The target was a cupin domain-containing protein from Sphingomonadales, possibly a single domain of it, with the sequence: MKVRRIVTGKDASGRSLVISDGPSPREMILEHTPGFVSAPLWRLEGTPDLTLGAEHDAMAAGGSMVTGAGGSSFWVITFPPDSSMADWDPVVAGPEMGEASPGIAERMEPDNPGMHQTPTVDYVTVVSGTVSLELDDGQIVDLSAGDTVVQQGARHAWRNRTDQPATISVVLLGAVT

The starting design was a 75-residue helical minibinder with the sequence: DERRERAREILARIKQVLREEKEENGDDDDDDDLDEYLERIAAATLMFYYQRYYRNGGDDDDLDEFLERLRRPLR

Co-folded model of the target and the binder:
């Protein structure tokens, strides 16, 4: 459940060390969508800049999963079964999900829940469970732990058609379009 | 789309209710960040509205009741 984030860096002498070891500072375990966990891990606004000092943590200040071109963000997300969504109260679950999914929530299609498209290249690894990647024309790709996806700005949705939670690791690279 | 246009209409109504709640509670922030935030919250809310009501036969009465609940979450 809790995603551990280890951040490393260098001290003033150039020696390696652990800067922080703990959960994401912005981890959200959703109350009104039980089983959904959003764990933001890291954010870069552009070309990585190692001169900012080892304690600089742009993710702590917040931010969208989608950055401008050249930036990136790194997330781990756990999806509960899709079948559980019918029991959730949209009056409270919706706003909570919006807080947990910056950059994605506002890009979801109004008439097709979950379906979205971002100007990013995404590197995805399935960490646990089984997820389905839905593309256009009803195309479905079922994915198990250890499977990987390179998502090149394609319209898609993540579906959990099982009765167990599923977790993905994703890096979103902001792209030119 | 009639369905896409209807969804956009519902989205706009949700966003307006959320904006009115922010203004009624004395939040005087006047910036573009608030609008983007409200758009995000409204979009996520619409996703759950559709899962609960639209695909299960929801109608205009369901929407009106939903918007009233959204307008008065903490009286």
């Amino acid at each position: 459940m809790k995603v551990r984030r280890i951040v490393t860096g260098k001290d003033a002498s150039g020696r390696s060390l652990v800067i922080s070891d703990g959960p994401s500072p912005r981890e959200m375990i959703l109350e009104h969508t039980p089983g959904f966990v959003s764990a933001p891990l890291w954010r870069l606004e552009g070309t990585p800049d190692l001169t900012l000092g080892a304690e600089h943590d742009a993710m702590a200040a917040g931010g969208s999963m989608v950055t401008g071109a050249g930036g990136s963000s790194f997330w781990v997300i756990t999806f509960p079964p899709d079948s559980s969504m019918a029991d959730w109260d949209p009056v409270v679950a919706g706003p909570e999900m919006g807080e947990a999914s910056p950059g994605i929530a506002e890009r979801m299609e109004p008439d097709n829940p979950g379906m979205h498209q971002t100007p990013t290249v995404d590197y995805v690894t399935v960490v646990s469970g089984t997820v389905s990647l839905e593309l256009d024309d009803g195309q479905i790709v079922d994915l198990s732990a250890g499977d990987t996806v390179v998502q090149q700005g394609a319209r898609h949705a993540w579906r959990n058609r099982t009765d167990q939670p599923a977790t993905i690791s994703v890096v979103l690279l902001g792209a030119v379009t | 789309d009639e369905r896409r246009e209807r969804a956009r209409e519902i989205l706009a109504r949700i966003k307006q209710v959320l904006r009115e709640e922010k203004e009624e509670n004395g939040d005087d922030d006047d910036d573009d960040d608030l609008d983007e935030y409200l758009e995000r919250i409204a979009a996520a809310t619409l996703m759950f509205y559709y899962q609960r009501y639209y695909r299960n036969g929801g109608d205009d009465d369901d929407l009106d009741e939903f918007l009233e609940r959204l307008r008065r979450p903490l009286r």

The site lay mainly in the helices and loops between target residues Met85 and Pro113, where methionines, prolines and glycines were interspersed with acidic side chains. Binder helix 2 made most of the starting contacts, with helix 1 near target Pro110 and Asp111 and helix 3 near target Asp89 to Val91. All structures and outcomes described here were predicted, and no affinity was measured. Each trial was built on, and compared with, the best design so far, termed the reference.

Trial 1 introduced Q51E in helix 2, where binder Gln51 had rested against target Met85 and Pro113. Due to this substitution, the predicted interaction was reinforced, and the variant became the reference. Glu51 only grazed Met85, binder Ala44 replaced Thr45 against target Gly94, and binder Tyr49 reached target Pro90. The gain may have reflected a reseating of the helix, since the glutamate itself made little contact.

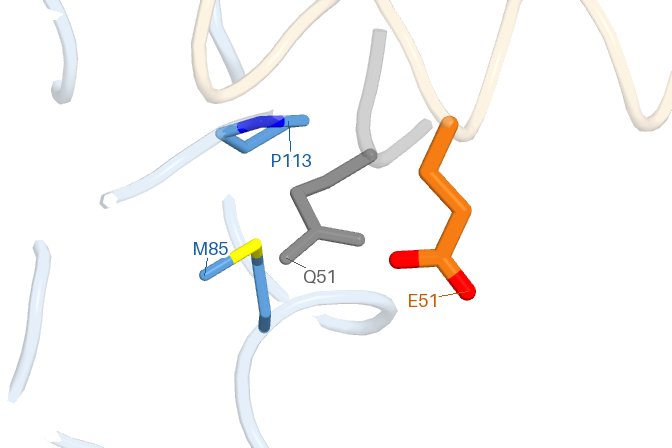
Q51E beside target Met85 and Pro113, with the old side chain in gray, the new one in orange and target residues in blue. Throughout, dashed lines are the polar contacts of just the one model drawn; the description keeps to bonds found in a majority of the models.

Trial 2 introduced R3L in helix 1, where binder Arg3 had been in marginal contact with target Asp111. For this variant, predicted affinity fell relative to the reference. Leu3 was similarly peripheral, so the cost possibly came from removing a positive charge near an acidic surface.

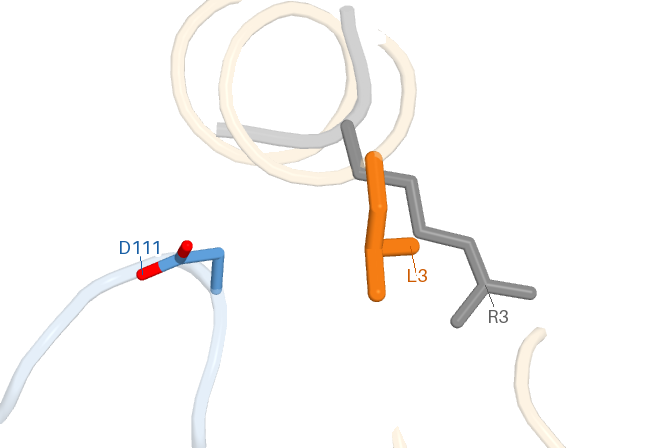
R3L beside target Asp111.

Trial 3 combined R4E and R52L. Binder Arg4 had formed a salt bridge with target Asp111, and binder Arg52 had lain against target Pro90. With both substitutions, computed affinity stayed about where it was, and the reference was retained. Glu4 placed a like charge near Asp111, Leu52 scarcely reached Pro90, and binder Met47 gained contact with target Met97. The salt bridge appeared dispensable, although opposing effects could have cancelled.

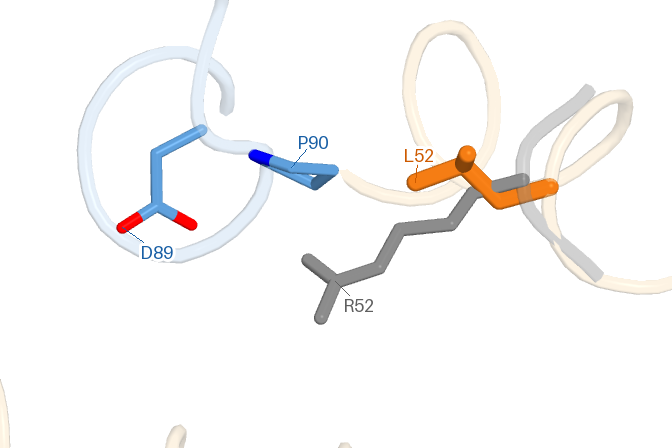
R52L beside target Asp89 and Pro90.

Trial 4 evaluated F48K in helix 2, where binder Phe48 had nestled among target Thr33, Met85, Trp88, Pro90, Ala93, Gly94 and Met97. The resulting design was predicted to bind more loosely than the reference. Lys48 kept most of these neighbors but lost Thr33 and Met85, and binder Tyr50 lost its hydrogen bond to the backbone of target Asp111. This largely nonpolar pocket probably suited a broad aromatic ring better than a slender, charged chain.

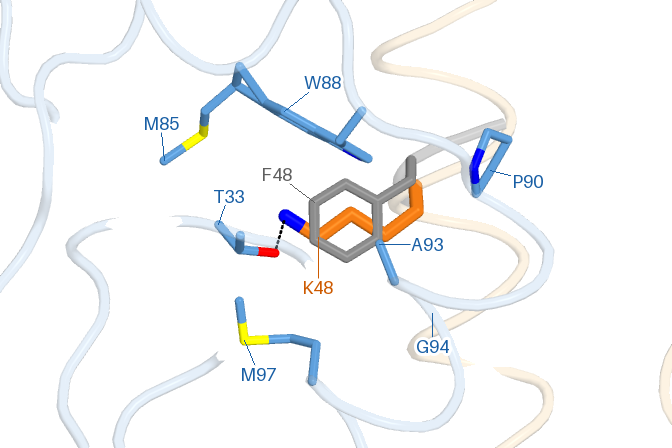
F48K among target Thr33, Met85, Trp88, Pro90, Ala93, Gly94 and Met97.

Trial 5 introduced L46F in helix 2, where binder Leu46 had touched target Pro110. The substitution amounted to a downgrade in modelled binding. Phe46 still met Pro110, as binder Leu11 now did, but the losses included the hydrogen bond from binder Tyr50 and the packing of binder Tyr37 against target Glu99. The bulkier ring may have shifted the helix.

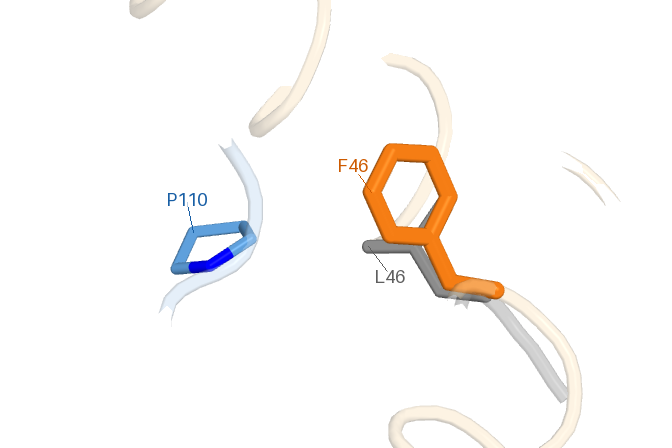
L46F beside target Pro110.

Trial 6 introduced I41V in helix 2, where binder Ile41 had covered target Pro95, Gly98 and Glu99. Due to this substitution, the predicted interaction was undermined. Val41 reached only Pro95, and binder Tyr37 lost both its packing and its hydrogen bond with Glu99. Valine, one carbon smaller, was apparently too short to span this stretch of target helix.

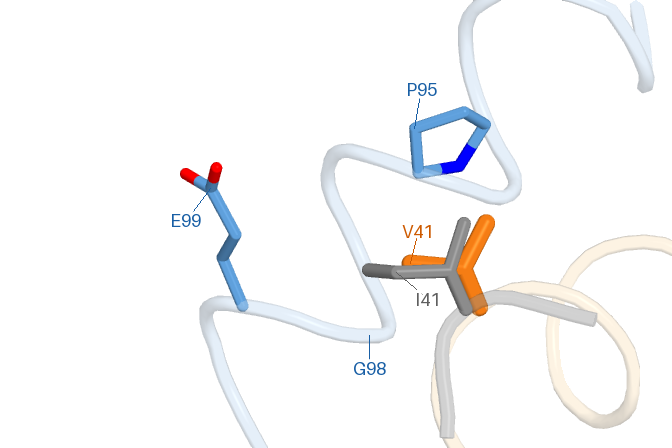
I41V beside target Pro95, Gly98 and Glu99.

Trial 7 combined A7N and R8I in helix 1. Binder Ala7 had sat against target Pro110 and Asp111, and binder Arg8 against Pro110. For this variant, predicted affinity fell sharply. Asn7 retained only Pro110, Ile8 had no stable partner, and binder Arg4 no longer packed against Asp111, although binder Arg3 gained a salt bridge there. Crowding at position 7 and loss of charge at position 8 were both plausible causes and could not be separated.

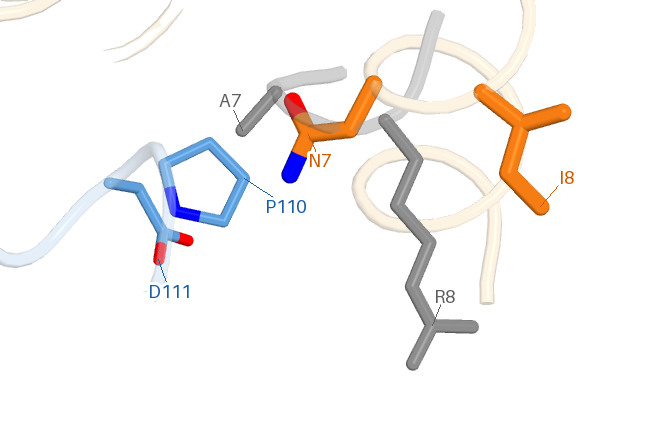
A7N and R8I beside target Pro110 and Asp111.

Trial 8 introduced R40G in helix 2. Binder Arg40 had hydrogen-bonded to the backbone of target Gly98 and extended over target Pro102, Ala105 and Glu106. With glycine, computed affinity fell. Only glancing contacts remained at this position, although binder Glu39 now met Glu106. Loss of the long side chain was the likely cause, perhaps compounded by the low helix propensity of glycine.

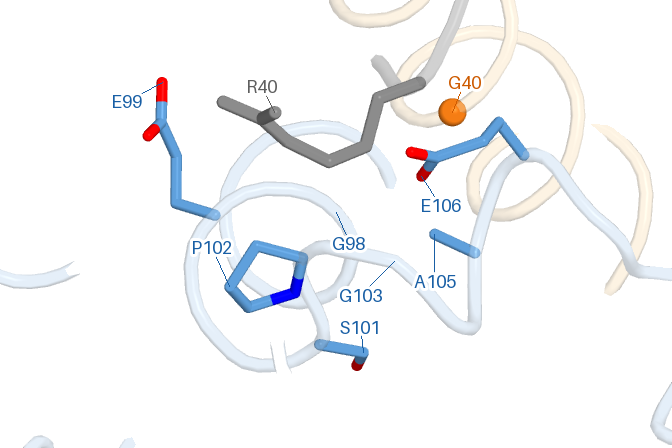
R40G near target Gly98, Pro102, Ala105 and Glu106.

Trial 9 evaluated Y49V in helix 2, where binder Tyr49 had leaned on target Pro90. The resulting design was predicted to bind far more loosely than the reference. It could not be placed reliably on the target, so no new contacts were assigned. Aromatic rings stack well on proline, and the short, β-branched valine may have compromised either that packing or the binder's own fold.

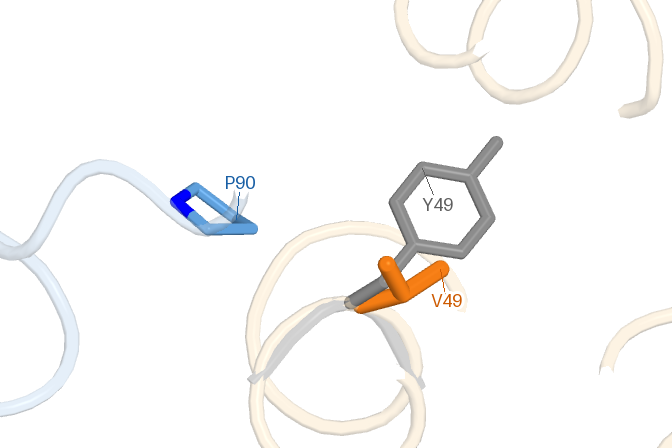
Y49V beside target Pro90.

Trial 10 introduced L70M in helix 3, where binder Leu70 had contacted target Val91. The substitution was roughly neutral for predicted binding and was not carried forward. Met70 kept the same contact, suggesting that either nonpolar chain could serve.

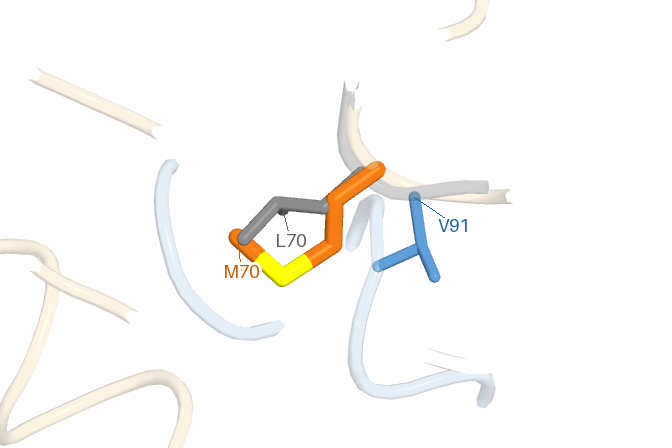
L70M beside target Val91.

Trial 11 introduced R3M, again replacing the binder arginine that skirted target Asp111. Due to this substitution, the modelled interaction was weakened. Met3 stayed at the fringe, while binder Glu51 and Tyr53 gained contacts with target Met85 and Pro90, respectively, as they had with leucine. These contacts did not explain the decline, but both replacements removed a possibly useful positive charge.

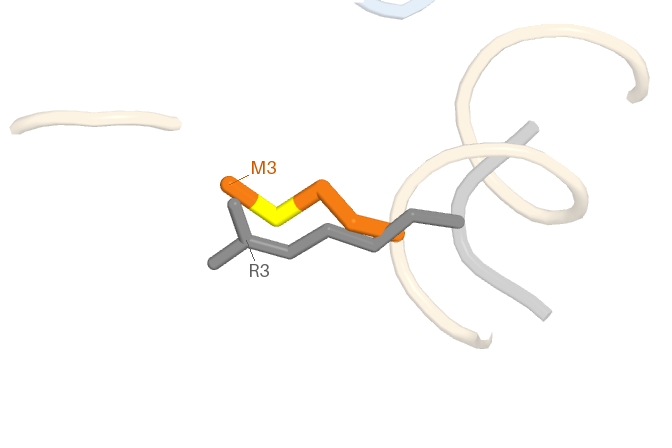
R3M, with no target residue near enough to be drawn.

Trial 12 paired R3M with I41F. Binder Arg3 had bordered target Asp111, and binder Ile41 had lain across target Pro95, Gly98 and Glu99. For this variant, predicted affinity fell steeply, and no dependable binding geometry emerged. Because R3M alone had cost less, Phe41 probably added to the damage, perhaps by being too bulky for the space.

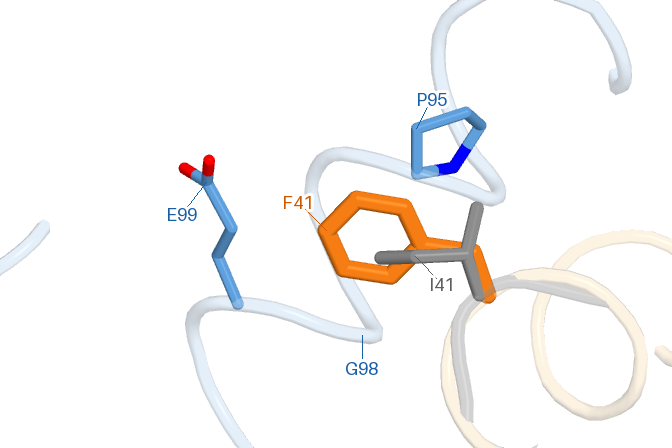
I41F beside target Pro95, Gly98 and Glu99.

Trial 13 introduced G58A in a binder loop, where Gly58 had made no persistent target contact. With alanine, predicted affinity rose, and the variant became the reference. Ala58 also stayed off the target, but binder Thr45 gained contact with target Pro90, and binder Glu51 with target Met85 and Pro113, while binder Arg40 left target Ala105. A less flexible loop may have helped position helix 2.

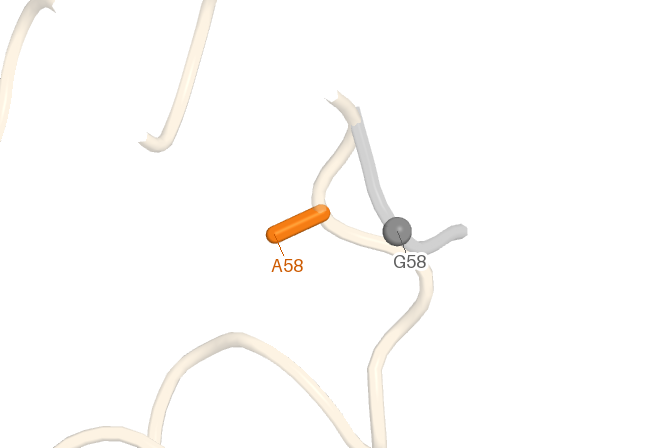
G58A, with no target residue within drawing range.

Trial 14 evaluated D33E with P73H. Binder Asp33 in helix 2 had lacked a steady target partner, and binder Pro73 in helix 3 had touched target Val91. The resulting design was predicted to bind more tightly and became the reference. Glu33 remained free and His73 still met Val91, so the contacts offered no explanation. Both substitutions generally favor helix formation, which may have helped, but neither was tested alone.

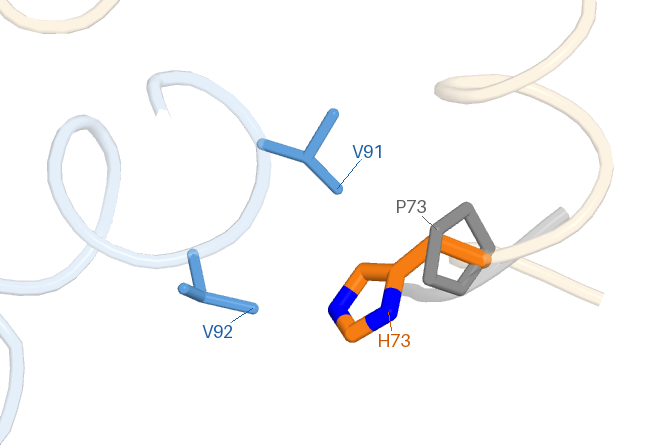
P73H beside target Val91 and Val92.

Trial 15 introduced D29L in a binder loop, where Asp29 had made no lasting contact with the target. This was an essentially neutral substitution for computed binding, and it was not retained. Leu29 likewise found no partner, consistent with a position outside the interface.

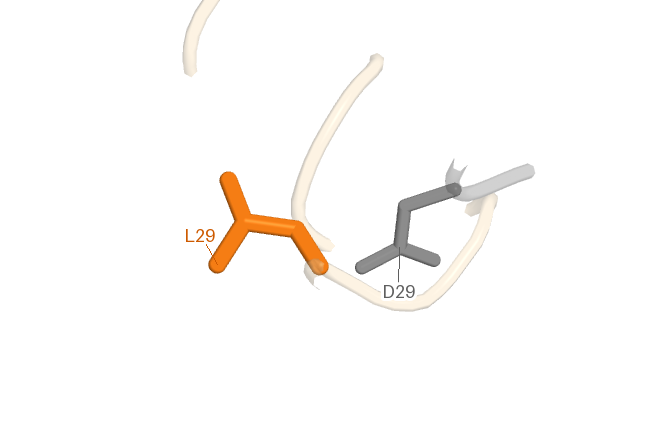
D29L, with the old binder superimposed on the new pose and no target residue close enough to be drawn.

Trial 16 combined A7L and Y54V. Binder Ala7 had abutted target Pro110 and Asp111, whereas binder Tyr54 in helix 2 had no consistent target contact. Due to the pair, the predicted interaction was undermined. Leu7 kept both neighbors, and binder Arg3 gained a salt bridge to Asp111, but the Arg4 packing and Tyr50 hydrogen bond that the binder had made there were lost. A larger residue at position 7 may have displaced this target loop, although a contribution from Y54V could not be excluded.

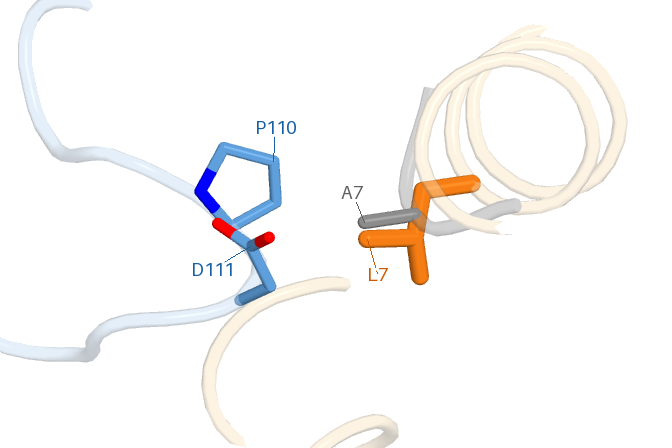
A7L beside target Pro110 and Asp111.

Trial 17 combined R40Q and F48H. Binder Arg40 had hydrogen-bonded to the target Gly98 backbone and touched target Pro102 and Glu106, while binder Phe48 had filled the pocket around target Trp88 and Met97. For this variant, predicted affinity fell far below that of the reference, and its placement on the target was uncertain. Each position had been sensitive alone, so both smaller, polar replacements may have contributed.

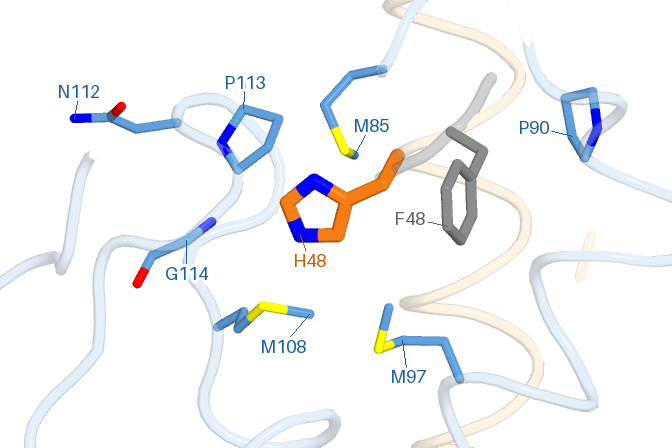
F48H, with the variant superimposed on the earlier design's pose, near target Met85, Pro90, Met97, Met108 and Pro113.

The best design overall came from trial 14 and carried Q51E, G58A, D33E and P73H. It had a confidently modelled interface and was predicted to bind far better than the starting design. Its sequence was: DERRERAREILARIKQVLREEKEENGDDDDDDELDEYLERIAAATLMFYYERYYRNGADDDDLDEFLERLRRHLR

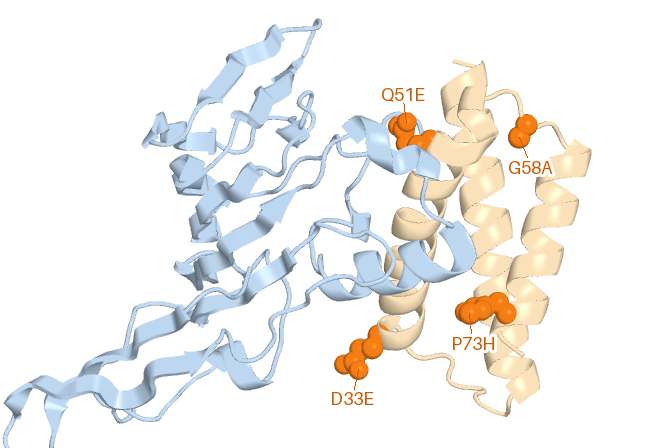
The whole final complex, with the target in pale blue, the binder in pale orange and side chains that differ from the start as orange spheres.

Taken together, the predictions favored an interface carried by binder helix 2. They preferred phenylalanine at position 48 in the nonpolar pocket, tyrosine at 49 against target Pro90, and arginine at 40 reaching the target Gly98 backbone. Size appeared to matter: isoleucine at binder position 41 fared better than a smaller or larger residue, and leucine at 46 better than phenylalanine. Glutamate was preferred to glutamine at 51, and hydrogen bonds from binder Tyr37 and Tyr50 to target Glu99 and Asp111 were present in the best design.

On the binder's flanks, the predictions favored arginine at 3 and, less certainly, a small residue at 7, and accepted leucine or methionine at 70. They also favored Ala58 and the Glu33 and His73 pair, possibly for conformational reasons. They argued against placing charge in the nonpolar pocket, trimming the large contact residues of helix 2, or adding bulk where the fit was already close.